Q: A lone arginine stands among the many acidic residues of this site on the trivalent organoarsenical cleaving enzyme of Thermomonospora curvata.

The target sequence is: MSRVQLALRVPDLEASIGFYSKLFGTGPAKVRPGYANFAIAEPPLKLVLIEGAGEDATRLDHLGVEVEDSAQVGHAARRLKESGLATVEENDTACCYAVQDKVWVTGPGGEPWEVYVVKGDADTLAKADDSACCTPRDSGSAGAAVGADCC

The starting nanobody is: QVQLQESGGGLVQPGGSLRLSCAASGFDSSRGLMSWVRQAPGEGREWVSGILIPGGFIDYADSVKGRFTIARDNVKNTLYLLMDSLKSDDTAVYYCAKYETTRSGGGRYRTTSWGQGTQVTVSS

The predicted pose of the binder on its target:
């Protein structure tokens, strides 16, 4: 089953976990240093929380669609290219404590979208750090940040 | 400030069990993620398991799920890792860690407190 992803950059991860657990009536599905996600069944939602050092308010980090397998990622990438969108593909990428295949596109307002699959855990803190794993390199945004934007 | 000291490591045969302890001093119960992290020879550190504060949510790495159990004794301020069905691949130095965001100078900083580690060796 696919689900929409909403990824938020939050100033206080523990407080946000508490709030969203109450809002959706379920605890997180994954918690790691600086990161949490929720697998919400109704509505189908992957909620991702990424702690941002120095942030005063919650902001949108990125959007996405989580799919079931790499073939669905590949199908999405082909369809998006055929529609004329600039895509960036990343395969077997260690990101946000996970190994993933994904394709990025950037919306007209600079909003990054990924279509991705989680293939397994990433098992080192260094590989799952906040530097490059979630930052789209060629998402169509001039001056797109190299660094801490994560899935 | 939190200080962490691990104990309970040792030599065990495959299939055996060990219980690791992490005594915390300078207790801070308000927030953070208390975790076990391990490092095998020649490898990077691998996050093993953690308990979220507050709320008590527990998570495990896939590699240990079903075999390891994390627990916290709030009275003794001690974190435990019960390791069952040990395999040679579990051989590592095991560290207790506390991950938290703190405020300093008007900013928020991610800080990690680490223990000294305890050696676990699984050998036939």

How do they meet?

A: Every structure and outcome here comes from computation, with nothing measured in a laboratory. Numbering runs sequentially along each chain, not by an antibody scheme. That arginine, target R32, forms a salt bridge with binder D59 and lies against binder L33 and W47. The binder's CDR2 also covers target I17, P28 and V31, while arginines in CDR1 and CDR3 pair with target D12, E14 and E51.

Q: What do the binder edits L52->V and Y99->R do?

A: L52 in CDR2 rests on target I17, and Y99 in CDR3 on target P33. The candidate scores far above the start and becomes the baseline. In a shifted pose, V52 touches target E14, I17 and V31, while R99 keeps the proline contact and adds a salt bridge to target E51. Binder F57 also settles against target I17, S21 and G27. Charge pairing and closer packing may both help, but neither edit is isolated.

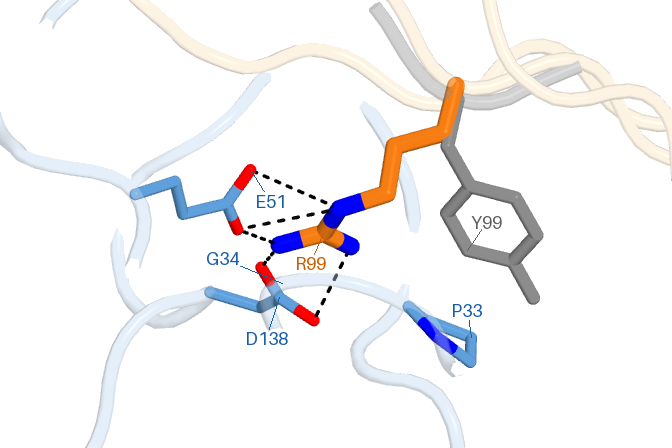
Y99->R near target P33 and E51, with the old side chain gray (overlaid on the new pose), the new one orange and target residues blue. Throughout, dashed lines are the polar contacts of just the one model drawn; a bond that most other predictions lack is treated as absent in the text.

Q: What about L33->Y, V52->I, P54->S and R99->Y?

A: L33 in CDR1 touches target P33, P54 has no steady partner, and V52 and R99 sit as just described. This scores below the baseline. Y33 hydrogen-bonds to the backbone of target V31 and S54 to target E14, while I52 keeps the valine's partners. Y99 loses the bridge to target E51, which may outweigh those gains, though the pose also moves.

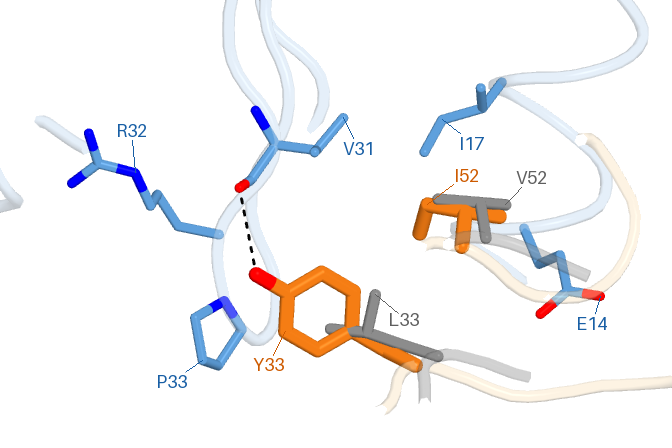
L33->Y and V52->I beside target E14, I17, V31, R32 and P33.

Q: And F57->H with R99->T?

A: F57 lies against target I17, S21, G27 and P28, and R99 pairs with target E51. The edits are predicted to impair binding severely. No reliable pose emerges, so it is only an inference that losing hydrophobic cover and a charge pair is responsible.

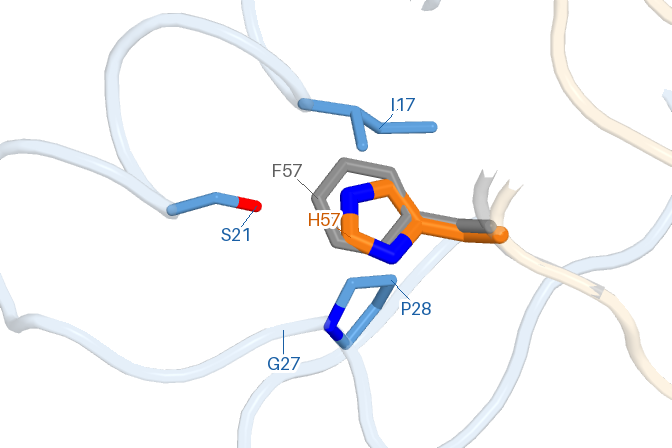
F57->H with target I17, S21, G27 and P28.

Q: What does R110->N do alone?

A: R110 in CDR3 bridges to both target E14 and E51. The candidate scores below the baseline. N110 hydrogen-bonds to target E51 and the G52 backbone, but in this setting neutral bonds apparently fall short of replacing the salt bridges.

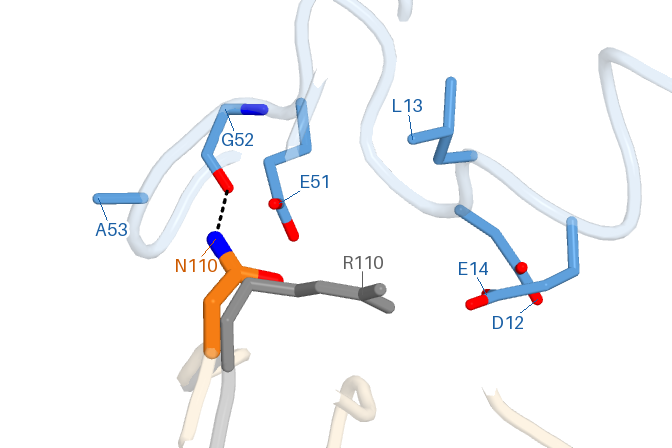
R110->N near target E14, E51 and G52.

Q: How do D59->V and R108->N fare?

A: D59 pairs with target R32 and bonds to the V31 backbone. Binder R108 touches target P11 and G54 and bridges to D56. Together the edits score far below the baseline, with no dependable pose. Valine cannot make the aspartate's polar contacts, a plausible cause, though either edit could contribute.

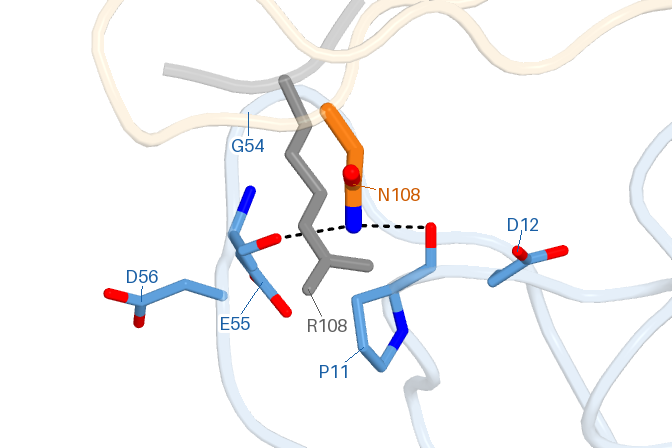
R108->N with target P11, G54 and D56.

Q: And D59->F with R110->N?

A: D59 holds target V31 and R32, and R110 holds target E14 and E51. Predicted binding is greatly impaired, and the placement is uncertain. R110->N alone is milder, which suggests that a bulky, uncharged ring at binder position 59 does the extra damage.

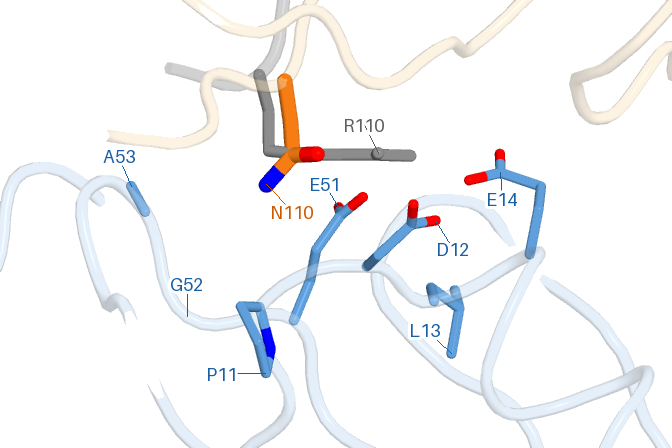
R110->N among target D12, E14, E51 and G52.

Q: What happens with L33->D, I53->K, F57->E and R99->Y?

A: L33 touches target P33, I53 grazes target E14, F57 covers the patch around target I17, and R99 pairs with target E51. This candidate scores far below the baseline. There is no trustworthy pose to interpret, but charges at nonpolar contacts are probably costly, as is the missing arginine.

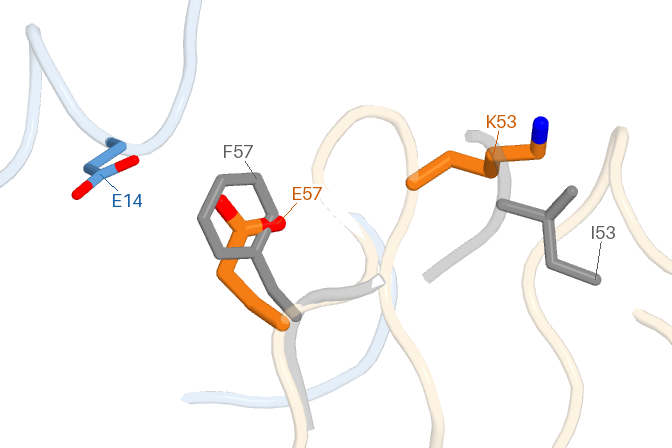
F57->E and I53->K with target E14, the old binder overlaid on the new pose.

Q: What about L33->H with R110->N?

A: L33 rests on target P33, and R110 bridges the target's two glutamates. The pair is predicted to impair binding. H33 adds contact with target R32, but N110 merely lies against target E51. The histidine apparently does not offset the lost salt bridges.

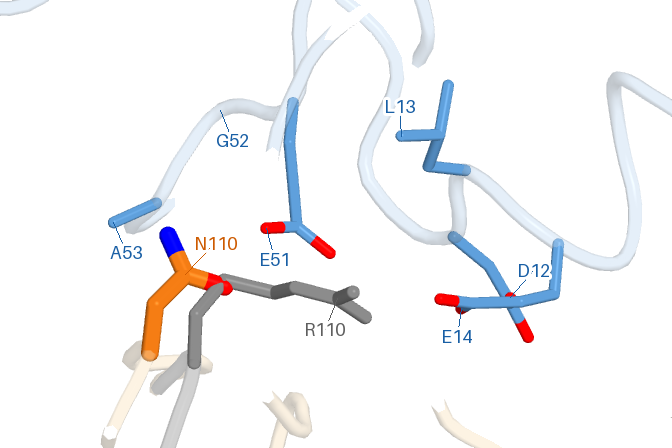
R110->N beside target E14, E51 and A53.

Q: And L33->Y by itself?

A: The leucine touches only target P33. The candidate scores above the baseline and replaces it. Y33 spreads across target E14, V31, R32 and P33 and hydrogen-bonds to the V31 backbone. Tyrosine seems to suit this strand because it offers both a broad ring and a polar tip. Its earlier appearance in a losing group shows how companions can mask a useful edit.

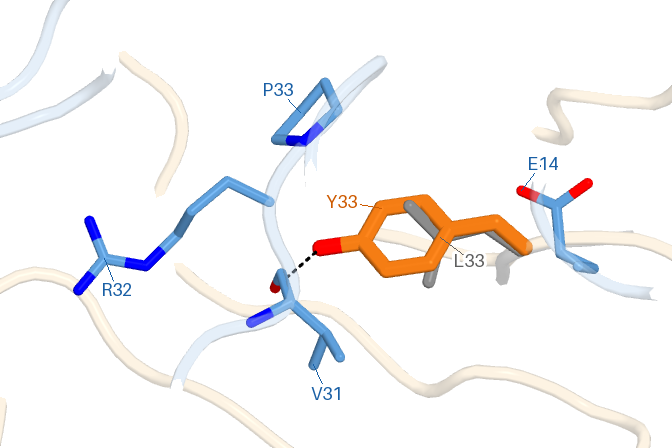
L33->Y with target E14, V31, R32 and P33.

Q: What do P54->S, T101->N, G107->R and R110->N do together?

A: P54 now touches target E14, T101 bonds to the backbone of target P11, G107 grazes target D56, and R110 bridges target E14 and E51. The set scores slightly above the baseline, and all its edits carry forward. The pose shifts, S54 hydrogen-bonds to target E14, and binder R31 gains bridges to target D12 and E14. N101 keeps the backbone bond, R107 skims target G54, and N110 rests on target E51. The glutamate's new partners may compensate for losing binder R110, but no single edit can be credited.

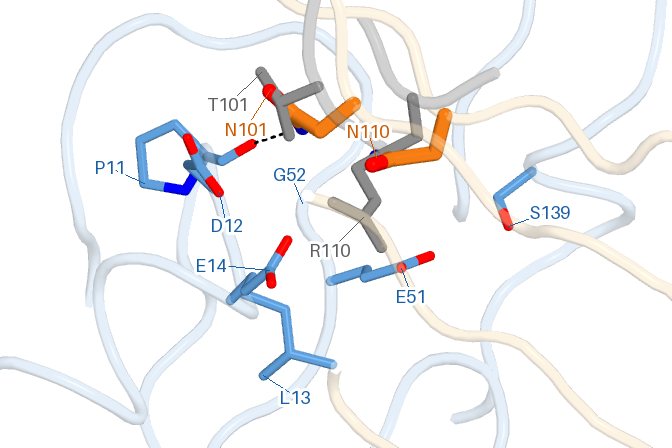
R110->N and T101->N near target P11, D12, E14 and E51.

Q: How about R31->N with G106->H?

A: R31 pairs with target D12 and E14, while G106 hardly reaches target D56. The candidate scores about level, so the baseline stays. Both new residues make only glancing contact. As the pose moves, binder Y60 and R107 gain hydrogen bonds to target R32 and G54 respectively, perhaps balancing the lost bridges.

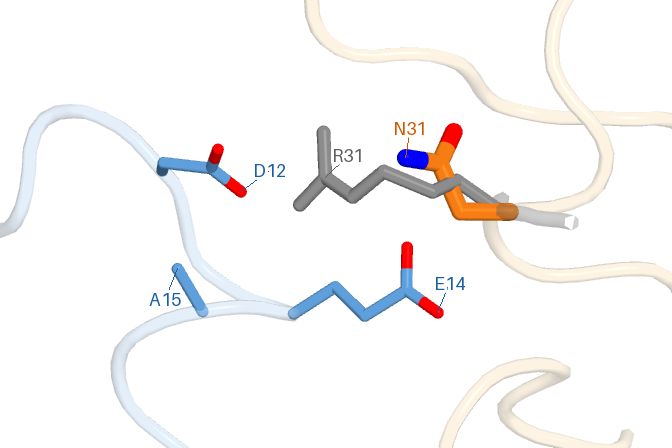
R31->N beside target D12, E14 and A15.

Q: And R99->Y, N101->T, R107->G and N110->P?

A: R99 and N110 meet target E51, N101 meets target P11 and D12, and R107 skims target G54. These edits are predicted to impair binding. In a shifted pose, T101 touches target E51, P110 touches target A53, and G107 stays peripheral. Y99 offers target E51 a hydrogen bond in place of a salt bridge, a likely but unisolated cause.

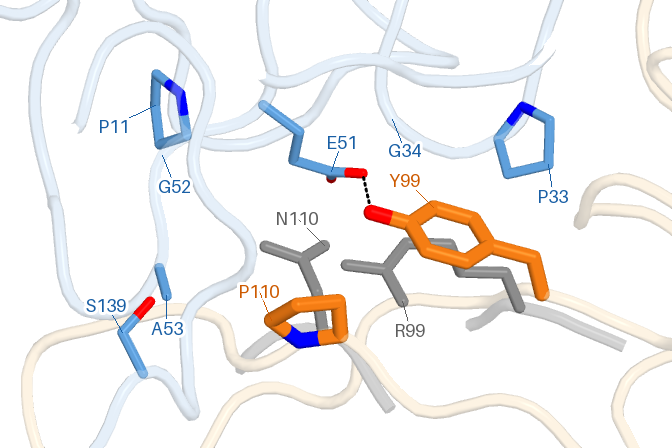
R99->Y and N110->P with target P33, G34, E51 and A53.

Q: What does N101->T do alone?

A: N101 bonds to the backbone of target P11 and touches D12. Predicted binding is essentially unchanged, and the baseline stands. T101 only brushes target P11 and E51, so that bond looks dispensable, although new framework contact with target L125 may compensate.

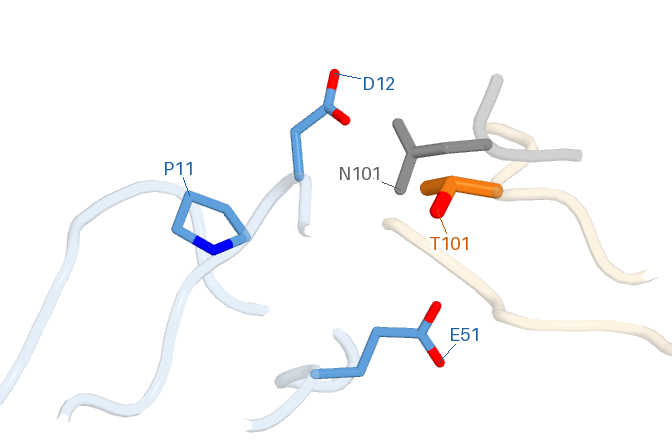
N101->T near target P11, D12 and E51.

Q: And R108->H?

A: R108 lies on target P11 and now bridges to D12. The edit scores on a par with the baseline and is not kept. H108 touches target P11 and E55, and the shifted framework gains hydrogen bonds to target D123. This charge pair seems replaceable.

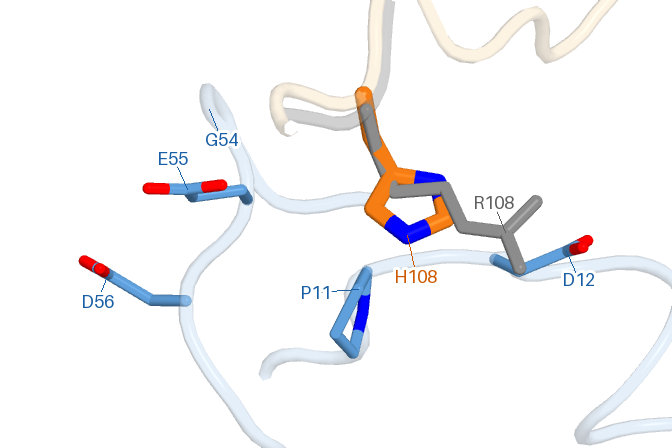
R108->H with target P11, D12 and E55.

Q: What about R107->H?

A: R107 scarcely reaches target G54. The candidate scores about the same, leaving the baseline in place. The pose moves, but H107 is equally peripheral, which probably explains the indifference.

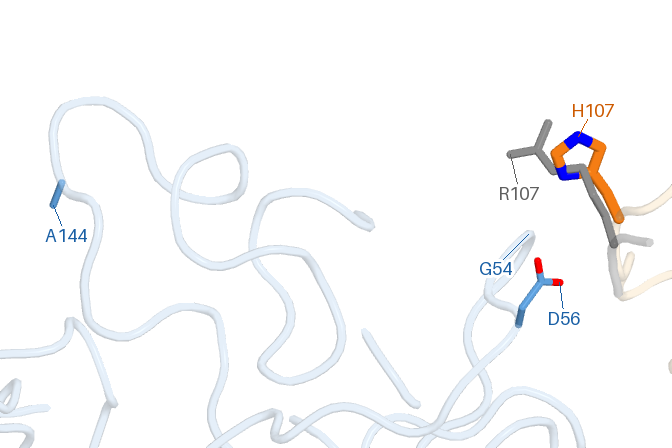
R107->H near target G54 and D56.

Q: How do R31->H and F57->T fare?

A: R31 bridges target D12 and E14, and F57 covers target I17, G27 and P28. The pair scores below the baseline. H31 touches target E14 without a salt bridge, and T57 meets target P28 and V31 but leaves I17. Binder S54 also loses a hydrogen bond to target E14. Since an earlier candidate tolerates losing R31, the missing ring is the likelier cause.

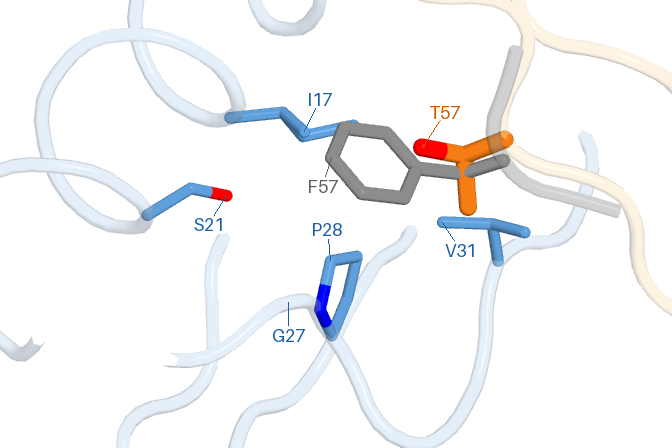
F57->T with target I17, G27, P28 and V31.

Q: Which design comes out best overall?

A: The baseline carrying L33->Y, L52->V, P54->S, Y99->R, T101->N, G107->R and R110->N. It scores far above the start, and its interface is confidently predicted.

Its sequence is: QVQLQESGGGLVQPGGSLRLSCAASGFDSSRGYMSWVRQAPGEGREWVSGIVISGGFIDYADSVKGRFTIARDNVKNTLYLLMDSLKSDDTAVYYCAKRENTRSGGRRYNTTSWGQGTQVTVSS

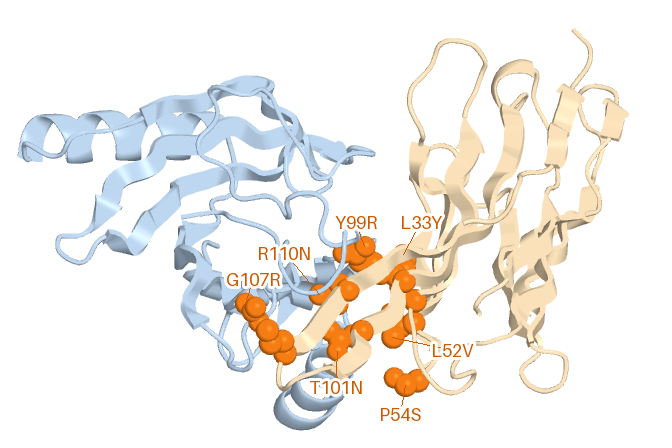
The final complex, with the target pale blue, the binder pale orange and side chains that differ from the start as orange spheres.

Q: What does this target want from a binder?

A: Along target V31 to P33, the predictions favor binder Y33 for packing and a backbone hydrogen bond, and binder D59 opposite target R32. They favor a hydrophobic ring at binder position 57 over target I17 and P28, and arginine at binder position 99 facing target E51. Around target E14, the best design uses a compact V52 and a hydrogen-bonding S54. Of these preferences, only Y33 is established by a single edit, and the rest are inferred from combinations.

Binder positions 101, 107 and 108 tolerate the single substitutions tried. The predictions argue against a nonpolar residue at 59, a polar or charged one at 57, and a neutral one at 99. They also disfavor removing binder R110, except perhaps when target E14 gains other partners.